An aspartate on a short helical stretch of small, acid-soluble spore protein H from Staphylococcus faces a cluster of binder side chains. It belongs to a largely polar, acidic site, which a 90-residue minibinder covers with its second and third helices. All structures here are generated by a model, and the effects on binding are predicted from them, not measured.

Target: MNKNHIKEALSKNSEIIIETVEHERITVKAIEDNDDSQYLHVTEPKDQQVEIDKITDIQVNNFDQL

Starting binder: SLRNLVRAARGASIGSMRDYIAQMSRASRELLEAFPGKVAEVDKRLKKKLYIVNRLLNRAEGNPAIQAELRKKWRELVDIFEELVDAALN

Folding the sequences together gives this model.
Amino acid sequence: MNKNHIKEALSKNSEIIIETVEHERITVKAIEDNDDSQYLHVTEPKDQQVEIDKITDIQVNNFDQL
Amino acid sequence: SLRNLVRAARGASIGSMRDYIAQMSRASRELLEAFPGKVAEVDKRLKKKLYIVNRLLNRAEGNPAIQAELRKKWRELVDIFEELVDAALN
């Protein structure tokens, strides 16, 4: 559900902010569409992997919602 | 308003748990920023439990055994969150 929720948020917004259990806030503009159920593969603004089970919040950019 | 969040989270259905996780996580970040000395130790315990609950929640659909364990860990999580709120406000 978290990965599908992230995909849905990106379909409606040019960027989102995810937050982890460690309170890390990560800007996400694009992800790689793959079958990895353990890691979110972020491709923009930079390449990084985020453990999906650590993601606790998804927030959207207010400008994209206007 | 944080005590209302504790009460509401305690009675959460599985379908509402993601929204409460987001709210509790956001509140814990804000409280840690505002009162780091008061809440840091409790926040460490909260982070560990959030990870466990999040992992169970992501696997709970269609799995009664995981759902039962999730409900048990959920009560533990909300108890720790209440400790965090108490530490910050008292």
């Amino acid at each position: 559900m978290n990965k599908n929720h992230i995909k849905e948020a990106l379909s409606k917004n040019s960027e989102i902010i995810i937050e982890t259990v460690e309170h890390e806030r990560i800007t996400v503009k694009a992800i790689e569409d793959n079958d990895d159920s353990q890691y979110l593969h972020v491709t923009e603004p930079k390449d990084q992997q985020v453990e999906i089970d650590k993601i606790t919040d998804i927030q959207v950019n207010n400008f994209d919602q206007l | 308003s944080l005590r209302n969040l504790v009460r509401a989270a305690r009675g959460a259905s599985i379908g509402s748990m993601r929204d409460y996780i987001a709210q509790m996580s956001r509140a814990s970040r804000e409280l840690l920023e505002a009162f780091p000395g008061k809440v840091a130790e409790v926040d460490k315990r909260l982070k560990k439990k959030l990870y466990i609950v999040n992992r169970l929640l992501n696997r709970a659909e269609g799995n009664p055994a995981i759902q039962a364990e999730l409900r048990k860990k959920w009560r533990e999580l909300v108890d720790i969150f209440e400790e965090l709120v108490d530490a910050a406000l008292n």

Each mutant is built on and compared with the reference, the best design so far.

We begin with R26E+R59Q, which replaces arginines that form salt bridges with target D57 and D53, respectively. The predicted interaction loses much of its strength against the reference. Neither new residue holds a steady contact, and hydrogen bonds to target T56 and H23 disappear. Removing positive charge while placing a glutamate near an aspartate probably suits this acidic surface poorly.

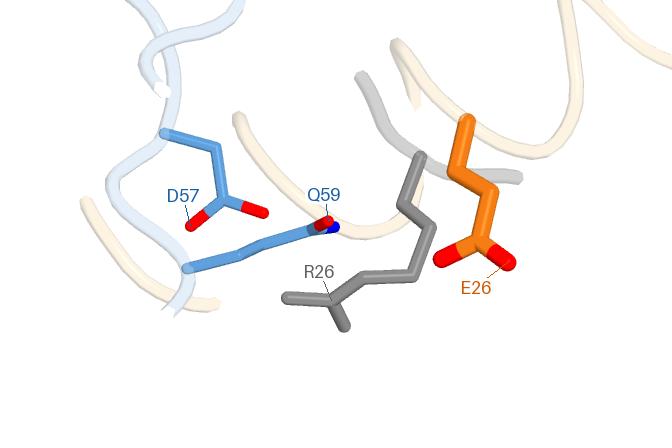
R26E near target D57 and Q59, with the old side chain gray, the new one orange and target residues blue. In every panel, a dashed line is a polar contact in that particular model; the description keeps to bonds found in a majority of the models.

Y51Q+R55P changes two helix 3 residues: Y51 lies against target E51, D53 and K54, and R55 against D53. Predicted affinity decreases sharply. The glutamine contacts target V21 and E22 instead, while the proline still touches D53. Either the lost aromatic surface or proline's tendency to disrupt helices could be responsible.

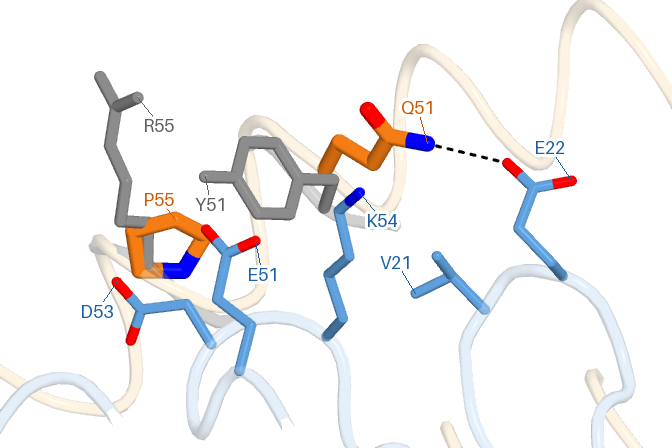
Y51Q+R55P with target V21, E22, E51, D53 and K54.

R26L+N58L substitutes leucines for the arginine paired with target D57 and the asparagine hydrogen-bonded to target N2 and D53. Per the model, this probably lowers affinity greatly. No reliable binding pose emerges, so we can only suppose that hydrocarbon side chains leave these polar partners unsatisfied.

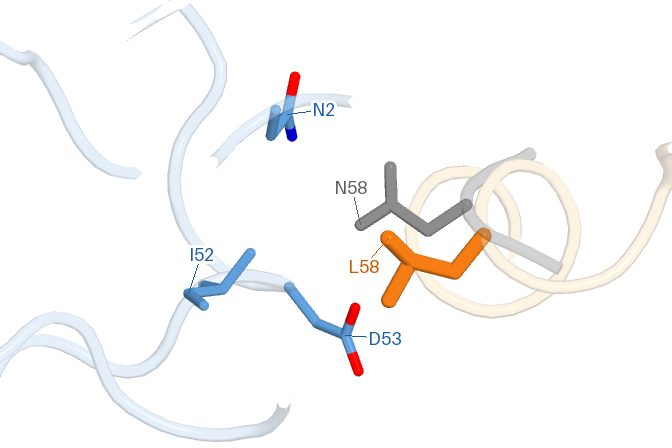
N58L laid onto the earlier design's pose, beside target N2, I52 and D53.

K47A shortens a helix 3 lysine that lies along target V21, E22 and H23 and forms a salt bridge with E22. The modelled interaction gains strength, and this mutant becomes the reference. A47 keeps the contact with target V21, binder L50 joins it, and binder S25 settles against target T56. A smaller side chain may let the helices seat more closely, outweighing the lost charge pair.

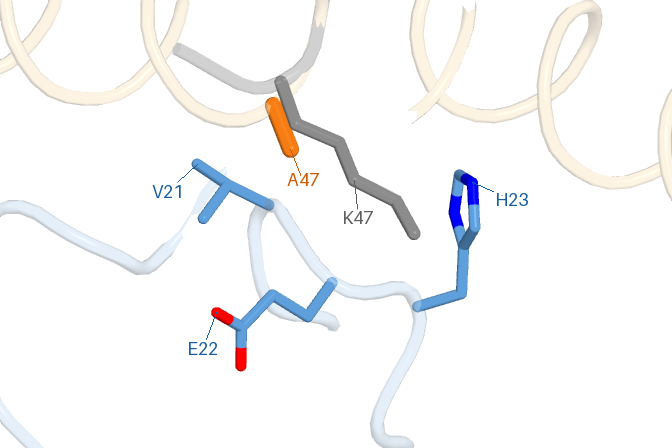
K47A with target V21, E22 and H23.

In helix 2, A22N+S28Y enlarges an alanine resting on target D57 and a serine grazing target H23. Computed affinity decreases steeply. N22 makes only glancing contacts, and although Y28 meets H23, that histidine loses its contact with binder R29 and its hydrogen bond to binder D43. The added bulk may displace useful neighbors.

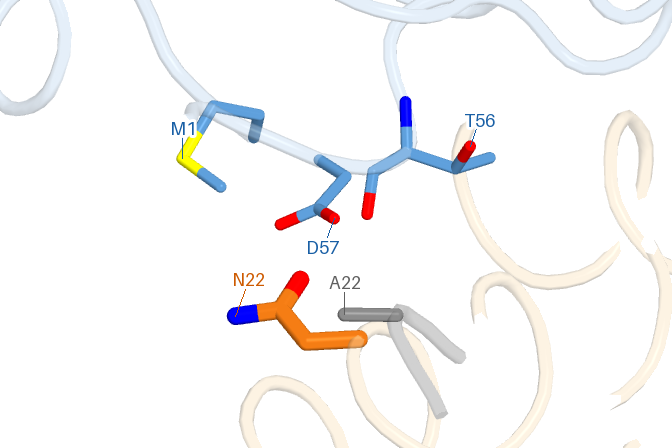
A22N with target M1, T56 and D57.

R55H exchanges the arginine lying against target D53. According to the model, affinity probably does not change. The histidine keeps the contact and adds a hydrogen bond to D53, a reminder that an extra bond need not bring a net gain. The mutation is not kept.

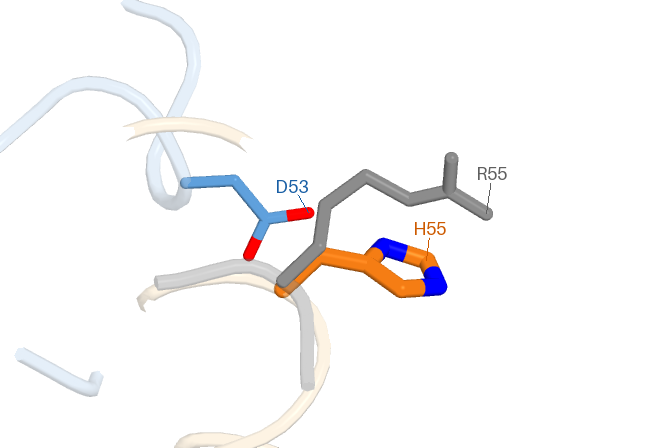
R55H with target D53.

L32V+D43F alters two neighbors of target H23: L32 brushes it, and D43 hydrogen-bonds to it. The predicted interaction is far weaker than the reference's. V32 has no steady contact, F43 lies against target E22 and H23, and binder A47 parts from target V21. Although H23 finds other hydrogen bonds, the large ring may crowd this edge of the site.

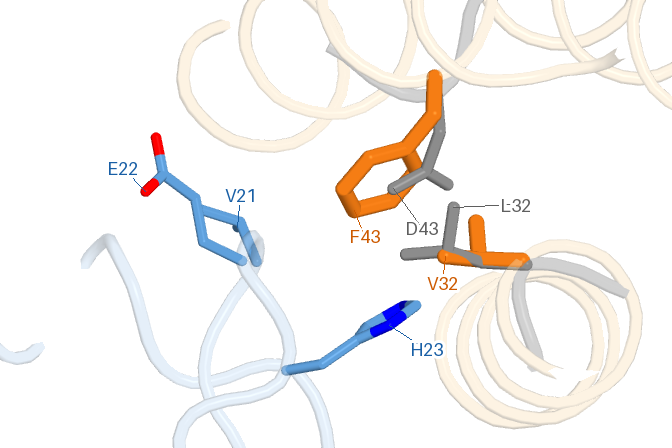
L32V+D43F with target V21, E22 and H23.

R18E reverses the charge of a helix 2 residue that rests on target M1. Predicted affinity is maintained, and the reference stands. The glutamate still touches M1 and adds a hydrogen bond to target H5, suggesting that this position does not need a positive charge.

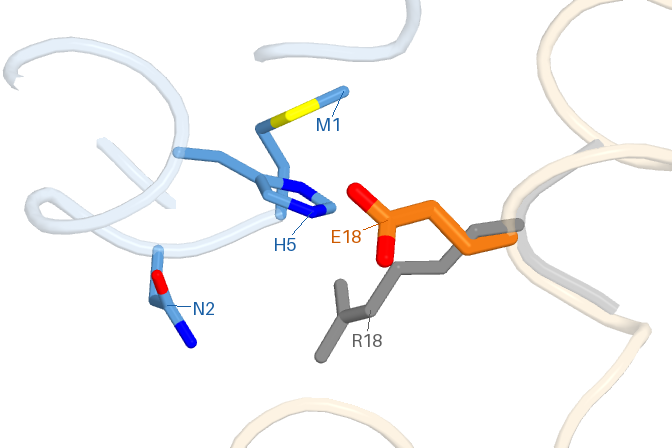
R18E with target M1, N2 and H5.

A22V+R55K changes residues that touch target D57 and D53, respectively. The model suggests that affinity is unaltered, and neither mutation is kept. V22 stays on D57 and K55 forms salt bridges with target E51 and D53, but binder S25 loses its hold on target T56. Gains on one helix may cancel losses on the other.

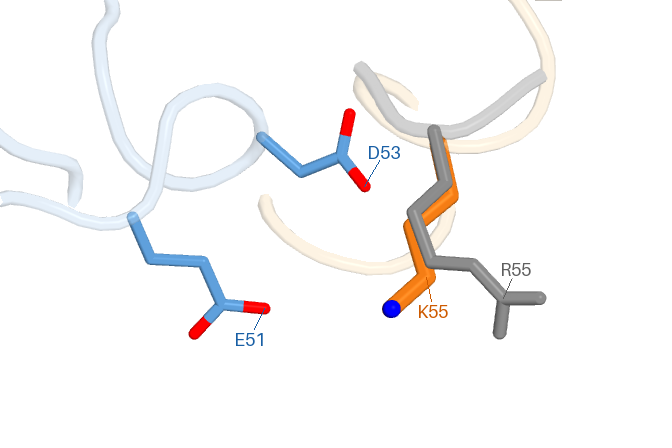
R55K with target E51 and D53.

R26A+R55E replaces the arginine paired with target D57 and the one beside target D53. The computed interaction loses a great deal of strength. The binder cannot be placed with confidence, so its contacts are unknown, but repulsion between the new glutamate and target E51 and D53 is a plausible contributor.

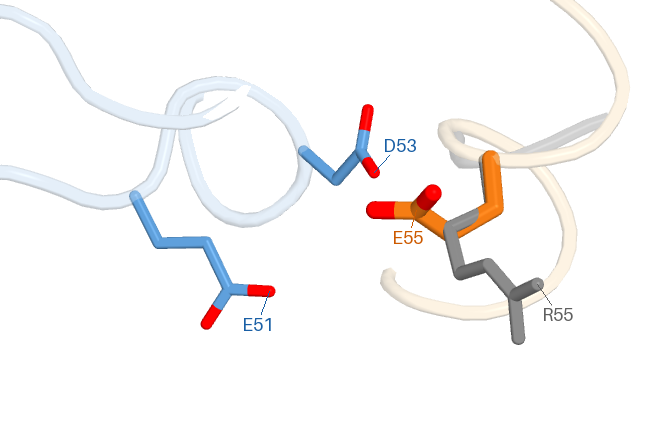
R55E laid onto the earlier design's pose, beside target E51 and D53.

L32Q+R59V changes the leucine at the fringe of target H23 and the arginine that forms a salt bridge with target D53. Expected affinity falls far below that of the reference. Neither replacement engages the target steadily. Both mutants lacking R59 so far fare badly, which points to its salt bridge, although each carries a second mutation.

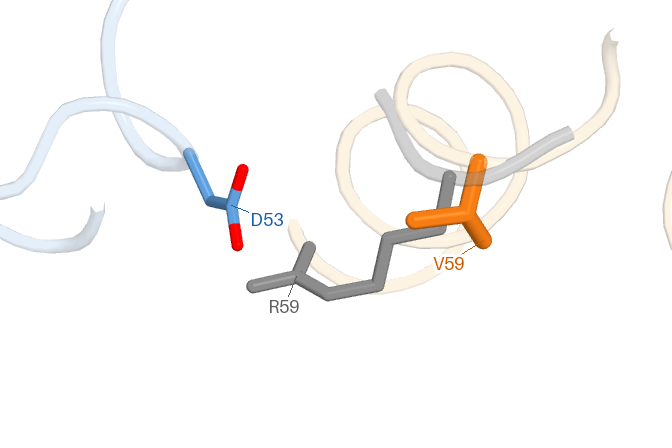
R59V with target D53.

S25R+R55K replaces the serine hydrogen-bonded to target T56, along with the arginine against target D53. Per the model, the pair probably lowers affinity. The new arginine hydrogen-bonds to target H23 and the backbone of V21, and K55 stays on D53, but binder R18 and A47 lose their contacts with target M1 and V21. A long side chain at position 25 may wedge the surfaces apart.

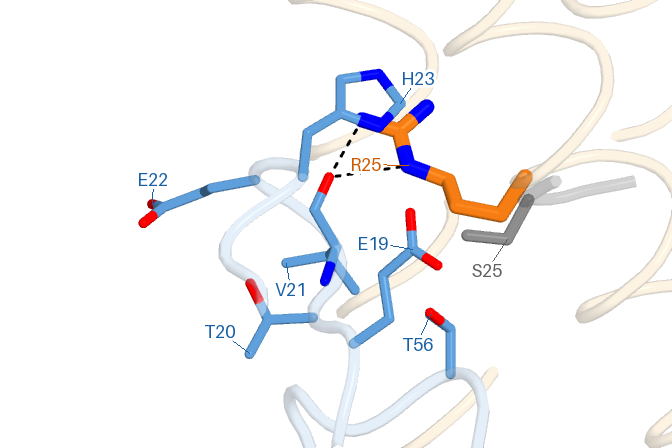
S25R with target E19, V21, H23 and T56.

I21T+R26Y alters the isoleucine resting on target T56 and the arginine paired with target D57. The modelled interaction keeps about the same strength, so the reference stays. T21 only grazes T56, and Y26 finds no steady partner. The contacts do not explain this tolerance, but the D57 salt bridge appears dispensable in at least this setting.

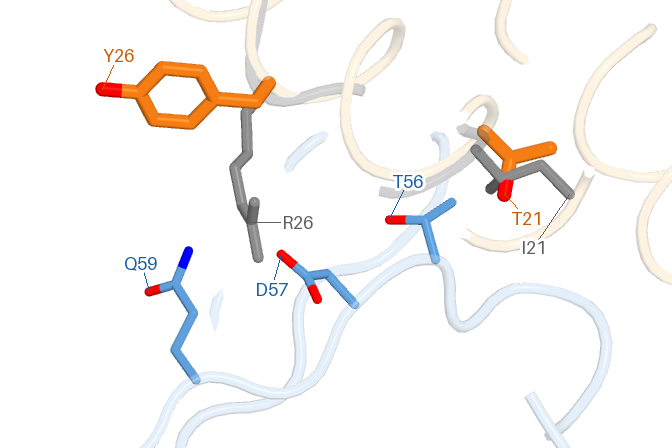
I21T+R26Y with target T56, D57 and Q59.

L32V alone trims the leucine that skims target H23. Predicted affinity is maintained, and the mutation is not carried forward. Valine touches the histidine just as lightly. This single mutant helps us read the earlier L32V+D43F result: that loss probably comes from D43F, alone or in combination.

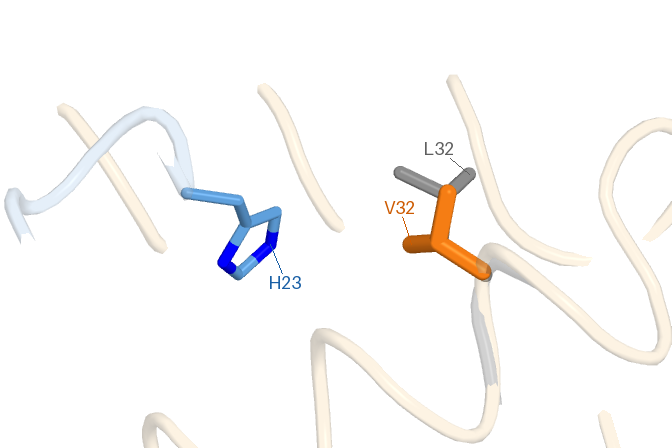
L32V with target H23.

R26Q+S28P replaces the salt bridge partner of target D57 and the serine just within reach of target H23. The model indicates that affinity probably drops. Q26 hydrogen-bonds to D57, while P28 remains marginal to the interface. The lost charge pair, a proline within helix 2, or both could account for it.

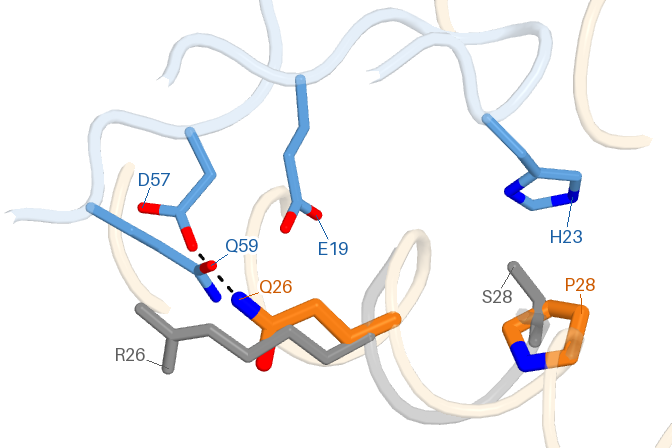
R26Q+S28P with target E19, H23, D57 and Q59.

R29L removes an arginine that touches target H23 and forms a salt bridge with target E19, but also sits near the positive charge of target R25. The computed interaction holds its strength, leaving the reference unchanged. Leucine retains only the H23 contact. Giving up an attraction and a repulsion together may come out roughly even.

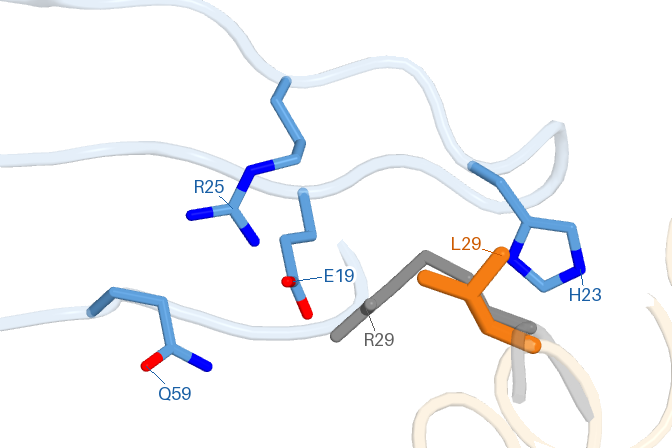
R29L with target E19, H23, R25 and Q59.

R18Y+S25T changes the arginine on target M1 and the serine bonded to target T56. Predicted affinity increases, and both mutations join K47A in the new reference. Y18 spans target M1 and H5, while T25 keeps the T56 hydrogen bond and also touches target E19 and D57. Elsewhere, binder S28 gains a hydrogen bond to target H23, and binder N54 gains one to the backbone of target M1. The aromatic ring and threonine's extra methyl group may each improve the fit, but their contributions cannot be separated.

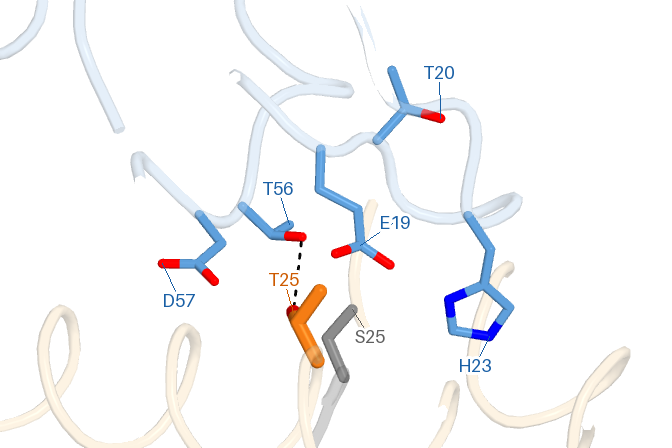
S25T with target E19, T20, H23, T56 and D57.

L50G strips away a helix 3 side chain that leans on target V21. Per the model, this probably does not alter affinity, and the reference keeps its leucine. Glycine scarcely reaches V21, while binder R29 now touches target R25. The leucine contact seems to contribute little, or its loss is offset.

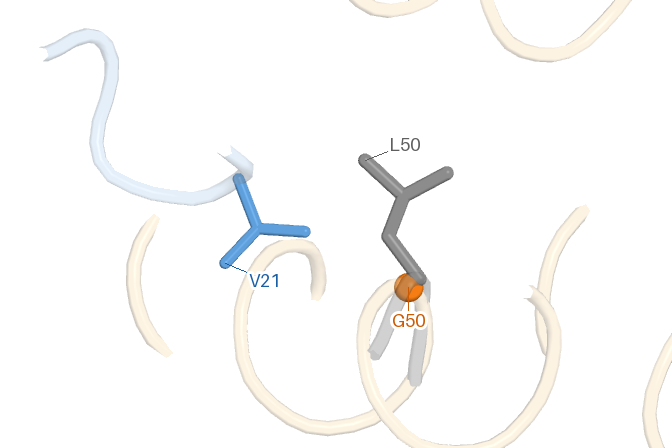
L50G with target V21.

T25H+S28Q enlarges two helix 2 residues that hydrogen-bond to target T56 and H23, respectively. The predicted interaction loses much of its strength. The new histidine bonds to target H23, T56 and the backbone of T20, and Q28 also bonds to H23. However, binder R29, A47 and N54 lose their packing against target H23, V21 and T56. Larger residues again seem to win local bonds at the expense of the overall fit.

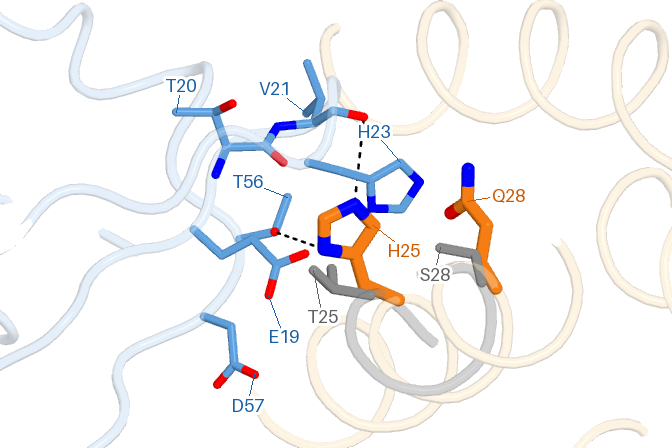
T25H+S28Q with target E19, T20, V21, H23, T56 and D57.

The best design overall is R18Y+S25T+K47A, which has a confidently modelled interface and is predicted to bind far better than the starting binder.

Final binder: SLRNLVRAARGASIGSMYDYIAQMTRASRELLEAFPGKVAEVDKRLAKKLYIVNRLLNRAEGNPAIQAELRKKWRELVDIFEELVDAALN

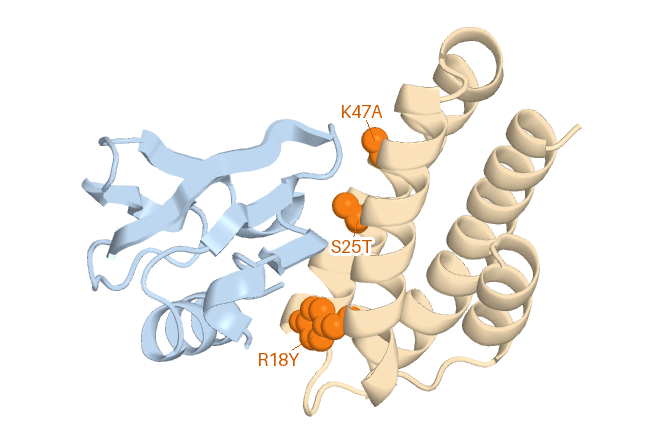
The final complex, with the target pale blue, the binder pale orange and the side chains changed by R18Y+S25T+K47A as orange spheres.

For this target, the predictions favor compact side chains facing its V21, H23 and T56. Alanine at binder position 47 is the one gain isolated by a single mutation. Position 25 appears to suit a small hydroxyl-bearing residue, with threonine doing best when accompanied by tyrosine at 18 over target M1 and H5. Binder S28 and D43 give target H23 small polar partners.

Around target D53, the favored designs keep the aromatic Y51, the hydrogen-bonding N54 and N58, and the positive R59, though the evidence comes from paired mutations and N54 is never varied. Binder positions 29, 32, 50 and 55 each tolerate some change, and arginine is a sensible default at 26 without being essential. The predictions argue against new acidic residues facing target D53 or D57, prolines within the binding helices, and bulky side chains at binder positions 25, 28 and 43, even when these add hydrogen bonds.